The target is the Activator of Hsp90 ATPase homologue 1/2-like C-terminal domain-containing protein from Pelagibacterium.

Target sequence: MSDQGEHSITLSRTIDAPADELFAAWTDPALLEQWQAEQVEFEPFEGGKFRFETTDADEPGVSHVISGTIASYEQDCKLVELWHMEGEGSEHDSTLIVTFAPVDQARTEITIVEIAEAHADAESRIFSIEAWHEALNELAELLE

Starting minibinder sequence: SEEELRRLAEEAARIMKEAFAASPPEKKRMLAYIRGSLKHTVSSGQATPEKLEAFMRAFRSLLG

Computed backbone of the complex, before any changes:
Amino acid sequence: MSDQGEHSITLSRTIDAPADELFAAWTDPALLEQWQAEQVEFEPFEGGKFRFETTDADEPGVSHVISGTIASYEQDCKLVELWHMEGEGSEHDSTLIVTFAPVDQARTEITIVEIAEAHADAESRIFSIEAWHEALNELAELLE
Amino acid sequence: SEEELRRLAEEAARIMKEAFAASPPEKKRMLAYIRGSLKHTVSSGQATPEKLEAFMRAFRSLLG
């Protein structure tokens, strides 16, 4: 029987910021541009579209783009994003589930679940965990 | 050839690791995503020399 187990990674971290402030950092284009990508479009509602663009380091005018749709939008609680890397086939798409659970009025536990076929590969999971861990460090620095 | 594809895929993987170690967090997320695409392309039998070279260019372009 082939291993067809869940292809996901999960990270959690408590950040010293209120849930509404952390949620805004994930849904306000001006805040997203401080940690997620160089240029951001983000429609903050269920069914909204988003686009994260980062410029090529060596070739001005060439960029790398992730675009997608918000599959679920629960104000200050939960965000589900469907990610597509432009230039790649849809079989490489991923689902990002982000939850914001208040520890108290000043602190929030953020949990990120990323589902992708690539996560069947252990090394791919390691790289993605490290990348998201570093993103959470940036969010903590931004908001704390 | 199958040997050529294997060599190119191994080279692409090497370049990804070097780029990942040198890149800021927002580019690391994109590098990890593209690496997943590389692995899928190889494992699904869809790899060509042209595609593998494109992966290498993408990895290099995300440095810094």

All structures, and all judgements of whether a replacement strengthens, weakens or preserves binding, are computed rather than measured.

## Round 1: Arg35 to Phe

Replacing binder Arg35, in helix 2, with Phe is predicted to stabilize the complex greatly. The arginine forms salt bridges with target Asp121 and Glu123, hydrogen-bonds to Ser124 and lies against Phe127. The phenylalanine gives up the polar bonds and rests on Glu123, Ser124 and Phe127, while binder Lys39 gains a salt bridge to target Glu123. This patch seems to suit a ring, with the nearby lysine pairing the charge. The variant becomes the reference, the design on which further replacements are made and judged.

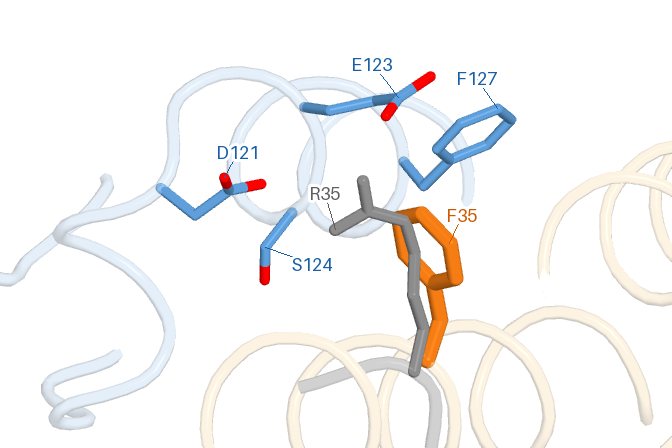
Arg35 to Phe, with the old side chain in gray, the new one in orange, and target Asp121, Glu123, Ser124 and Phe127 in blue. Throughout, dashed lines are the polar contacts of just the one model drawn; the text follows the consensus of the predictions, so the two can differ.

## Round 2: Leu62 to Asn

Leu62 to Asn, in binder helix 3, comes out behind in the prediction and is dropped. Nonpolar contact with target His64 gives way to a hydrogen bond to the same residue, which probably does not repay the lost packing and the cost of taking an amide out of water.

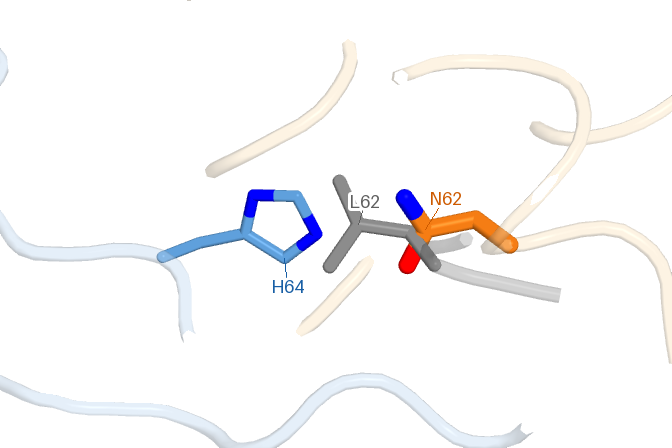
Leu62 to Asn, beside target His64.

## Round 3: Leu63 to Arg

Predicted affinity is higher with Leu63 to Arg, in the binder's C-terminal tail, and this variant becomes the reference. Neither side chain holds a consistent contact with the target in this comparison, so the contacts do not explain the gain.

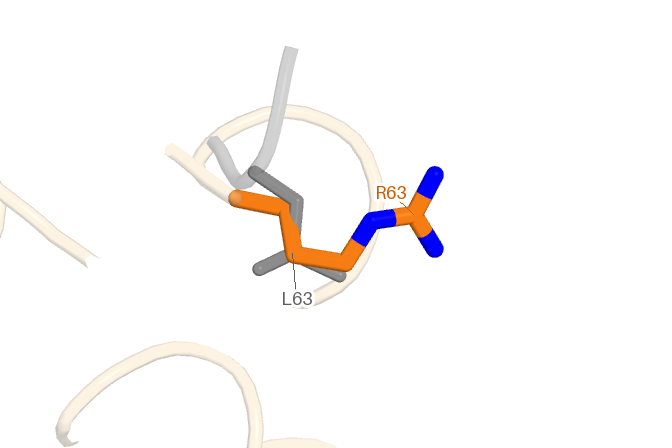
Leu63 to Arg, with no target residue near enough to be drawn.

## Round 4: Thr41 to Lys

With Thr41 to Lys, in binder helix 2, the modelled interface deteriorates sharply. The threonine only grazes target His92, whereas the lysine forms a salt bridge with target Glu88, and binder Lys28 gains another with target Glu134. These contacts leave the loss unexplained, but show that added salt bridges need not improve a design. Thr41 stays.

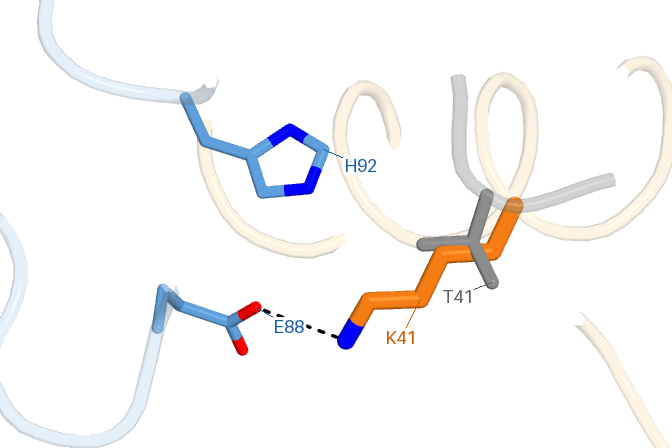
Thr41 to Lys, with target Glu88 and His92.

## Round 5: Met30 to His

Met30 to His, in binder helix 2, is predicted to destabilize the complex and is not kept. The methionine spreads across the target's strands at Thr54, His64, Ile66 and Met85, of which the histidine retains only Thr54 and Ile66. A flexible nonpolar chain appears to follow this surface better than a rigid, polar ring.

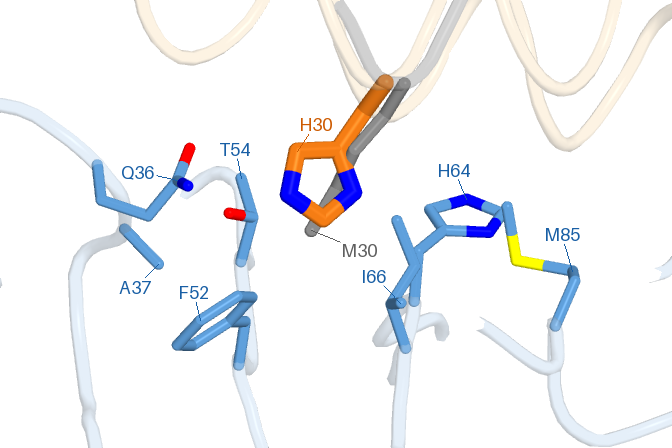
Met30 to His, among target residues including Thr54, His64, Ile66 and Met85.

## Round 6: Phe20 to Ile

Phe20 to Ile, in binder helix 1, falls far behind the reference in the prediction. The phenylalanine covers Phe127, Glu130 and Ala131 on a target helix. The isoleucine variant cannot be placed reliably on the target, so its contacts are unknown. The ring may be an anchor that a shorter, branched side chain cannot replace, and it is retained.

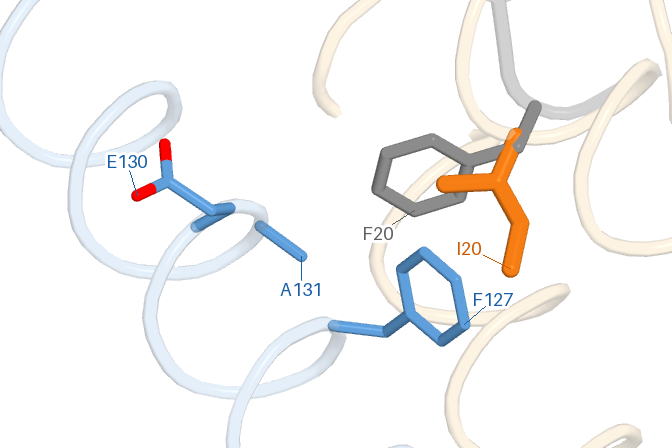
Phe20 to Ile, with target Phe127, Glu130 and Ala131.

## Round 7: Glu26 to Asp

Predicted affinity is essentially unchanged by Glu26 to Asp, early in binder helix 2. The glutamate skims target Trp35, Gln36 and Ala37, and the aspartate sits near the like charge of target Glu38. Binder Tyr33 also picks up contacts with target Ile66 and His84. Neither acid seems to contribute much, and the reference keeps Glu26.

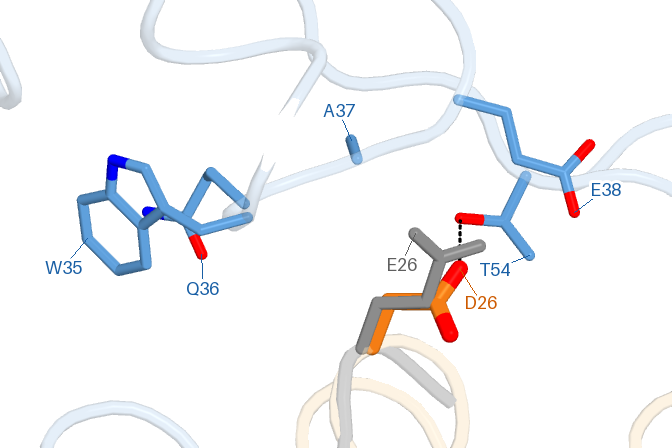
Glu26 to Asp, with target Trp35, Gln36, Ala37, Glu38 and Thr54.

## Round 8: Phe35 to Leu

The modelled interface deteriorates when binder Phe35 is changed to Leu. The leucine still meets target Phe127 but no longer rests on Glu123 or Ser124. This suggests that hydrophobicity alone is insufficient here and that the ring's broad face matters. Phe35 remains.

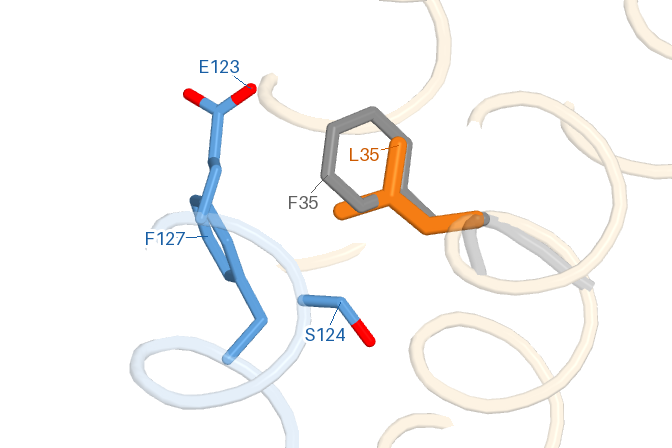
Phe35 to Leu, against target Glu123, Ser124 and Phe127.

## Round 9: Lys39 to Asp

Lys39 to Asp, in binder helix 2, gives a much lower predicted affinity and is discarded. The lysine's salt bridges to target Asp121 and Glu123 disappear, and the aspartate puts a negative charge against Asp121. Binder Tyr33 also loses its packing and hydrogen bond with target Trp83. Exchanging attraction for repulsion at an acidic patch is the likely main cause.

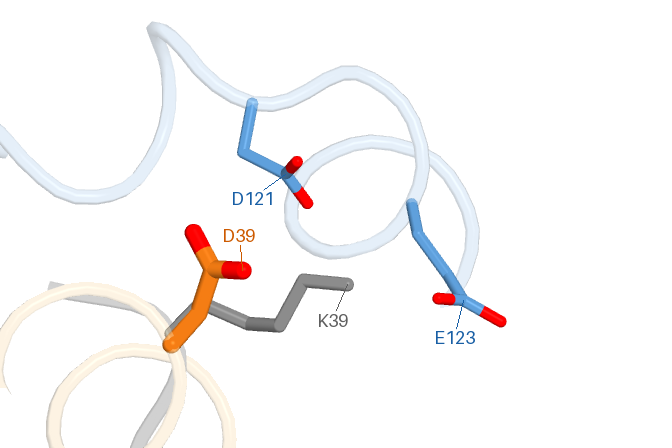
Lys39 to Asp, with target Asp121 and Glu123.

## Round 10: Phe55 to Leu

The variant carrying Phe55 to Leu, in binder helix 3, comes out behind in the prediction. Both side chains make only glancing contact with target Glu88, and binder Lys51 gains a salt bridge to that residue, so the interface offers no clear reason. The ring, which is kept, may help support the binder's own fold.

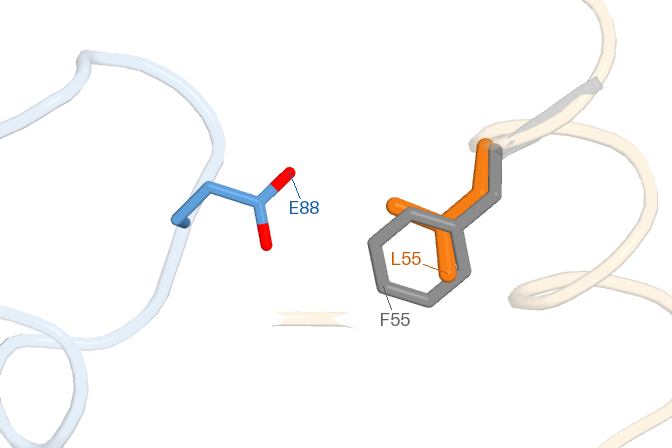
Phe55 to Leu, near target Glu88.

## Round 11: Gly36 to Val

Gly36 to Val, in binder helix 2, is predicted to destabilize the complex severely. The glycine lies just within reach of target Ala118 and Ser124. The valine presses on Ala118, and binder Tyr33 loses its hydrogen bond to the backbone of target Met85. The added bulk plausibly stops the helix from seating closely. The reference keeps its glycine.

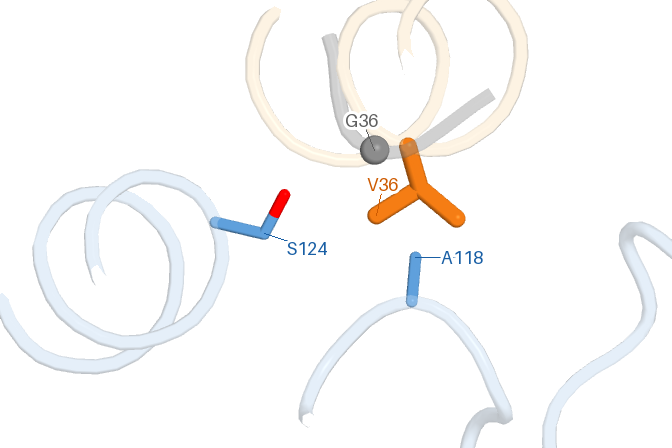
Gly36 to Val, with target Ala118 and Ser124.

## Round 12: Leu62 to Val

Changing binder Leu62 to Val lowers predicted affinity, and the reference stands. Both residues lie against target His64, so the contacts do not distinguish them. Valine's shorter reach and weaker preference for helices are possible reasons.

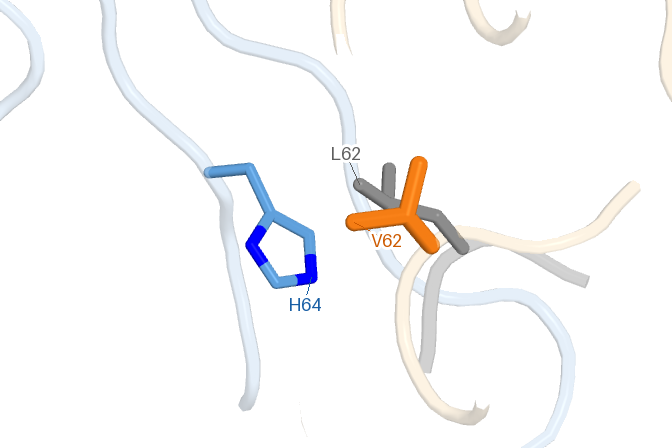
Leu62 to Val, beside target His64.

## Round 13: Glu26 to Phe

The modelled interface improves when binder Glu26 is replaced with Phe. Where the glutamate only brushes the target, the ring settles against Ala37 and the strand residues Phe52, Thr54, Ile66 and Trp83. Filling this largely nonpolar site probably accounts for the gain.

Nearby, binder Pro25 meets target Ala135, binder Lys27 hydrogen-bonds to the backbone of target Thr55, and binder Lys28 pairs with target Glu134. Binder Arg29 loses its contacts with target Trp35 and its packing against Gln36. The variant is carried forward as the reference.

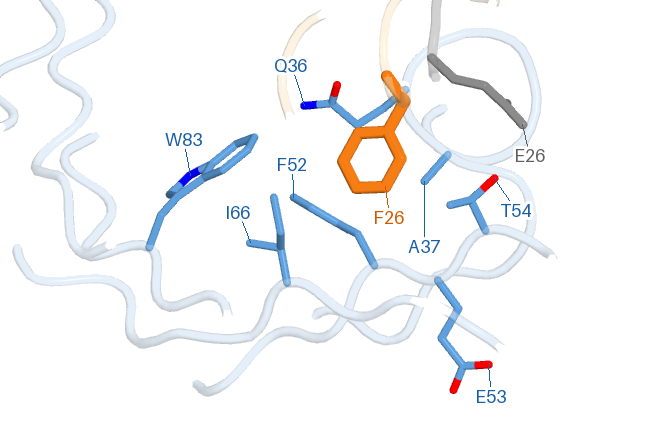
Glu26 to Phe, among target residues including Ala37, Phe52, Thr54, Ile66 and Trp83.

## Round 14: Lys39 to Arg

Binder Lys39 to Arg comes out about level in the prediction. The arginine reproduces the lysine's packing against target Asp121 and its salt bridges to Asp121 and Glu123, suggesting that either long, positive side chain will serve. The reference retains Lys39.

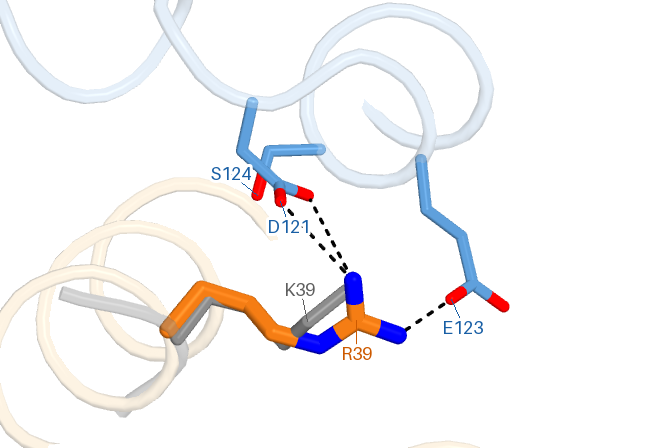
Lys39 to Arg, with target Asp121, Glu123 and Ser124.

## Round 15: Phe55 to His

Replacing binder Phe55 with His is predicted to destabilize the complex, so Phe55 stays. In the current reference it rests on target Ser90, whereas the histidine makes no lasting target contact. Binder Tyr33 also loses its packing with target Ile66 and Trp83 and its hydrogen bond to Glu114. Together with the leucine result, this suggests that a large nonpolar ring helps position neighbouring parts of the binder.

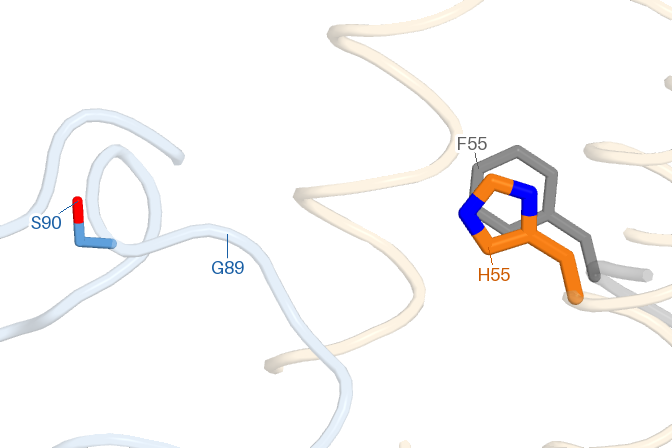
Phe55 to His, near target Gly89 and Ser90.

## Round 16: Phe26 to Asn

Predicted affinity drops when binder Phe26 becomes Asn, and the replacement is set aside. The asparagine lightly touches target Trp35, Gln36, Ala37 and Thr54, without reaching Phe52, Ile66 or Trp83. Binder Arg29 recovers its earlier contacts with target Trp35 and Gln36, but binder Pro25, Lys27 and Met30 all give up some contact. A small amide seems a poor match for this nonpolar site.

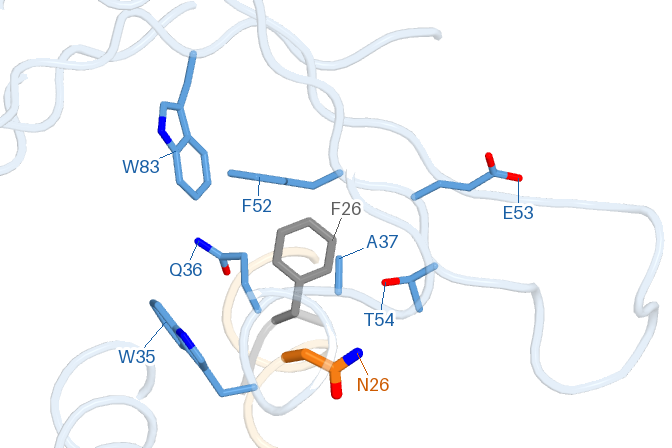
Phe26 to Asn, among target residues including Trp35, Gln36, Ala37, Phe52, Thr54 and Trp83.

## Round 17: Phe26 to Ser

Binder Phe26 to Ser trails the reference in the prediction and is not adopted. The ring's packing is replaced by marginal contact with target Trp35 and Gln36. Binder Arg29 again engages target Trp35, while the contacts that binder Pro25, Lys27 and Lys28 gained with Phe26 are lost. As with asparagine, leaving the site unfilled is the probable cost.

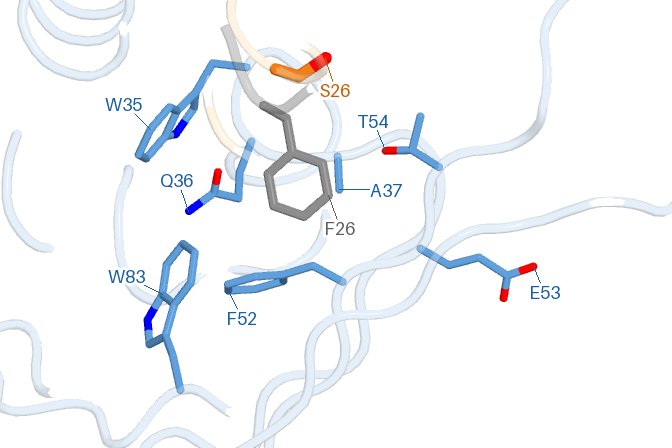
Phe26 to Ser, among target residues including Trp35, Gln36, Phe52 and Trp83.

## Round 18: Leu62 to Pro

With binder Leu62 changed to Pro, the modelled interface deteriorates greatly. The position loses its contact with target His64 and the binder shifts on the target. Binder Lys27, Lys28 and Met30 lose interactions with target Thr55, Glu134 and Val65, respectively. Proline cannot donate a backbone hydrogen bond and may distort the end of helix 3. Leu62 is kept.

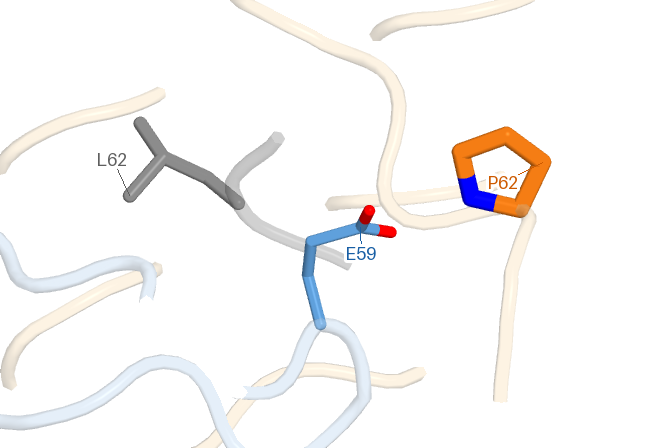
Leu62 to Pro, with the old binder laid onto the new pose and target Glu59 drawn.

## The best design and what the predictions favor

The best design carries Arg35 to Phe, Leu63 to Arg and Glu26 to Phe. It comes out far ahead of the starting design in the prediction, and its interface is modelled with confidence.

Final sequence: SEEELRRLAEEAARIMKEAFAASPPFKKRMLAYIFGSLKHTVSSGQATPEKLEAFMRAFRSLRG

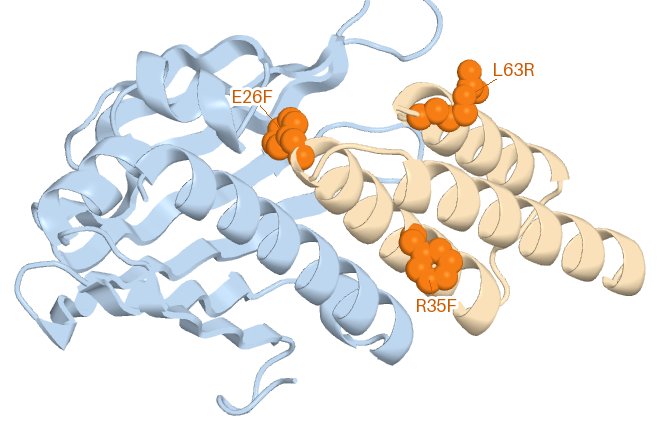
The whole final complex, with the target in pale blue, the binder in pale orange and the side chains that differ from the start as orange spheres.

The predictions favor an interface carried mainly by binder helix 2, with aromatic rings on two target surfaces. On the strands, binder Phe26 occupies the site around target Phe52, Ile66 and Trp83. Beside it lie binder Met30, where a flexible nonpolar chain beats histidine, and binder Tyr33, which is well connected but was never varied. On the helical surface, binder Phe20 and Phe35 both meet target Phe127. In binder helix 3, Phe55 and Leu62 outperform every alternative tried.

Charge is favored selectively. Binder position 39 does well with Lys or Arg facing target Asp121 and Glu123. Arg is preferred to Leu at binder position 63, and in the final model it touches target Ala57 and forms a salt bridge with Asp58, although neither contact is steady when it is first introduced.

The predictions argue against smaller or polar substitutes for the binder's phenylalanines and, most strongly, against Ile at position 20, the bulk of Val at Gly36, a negative charge at 39, Lys at 41 and Pro at 62.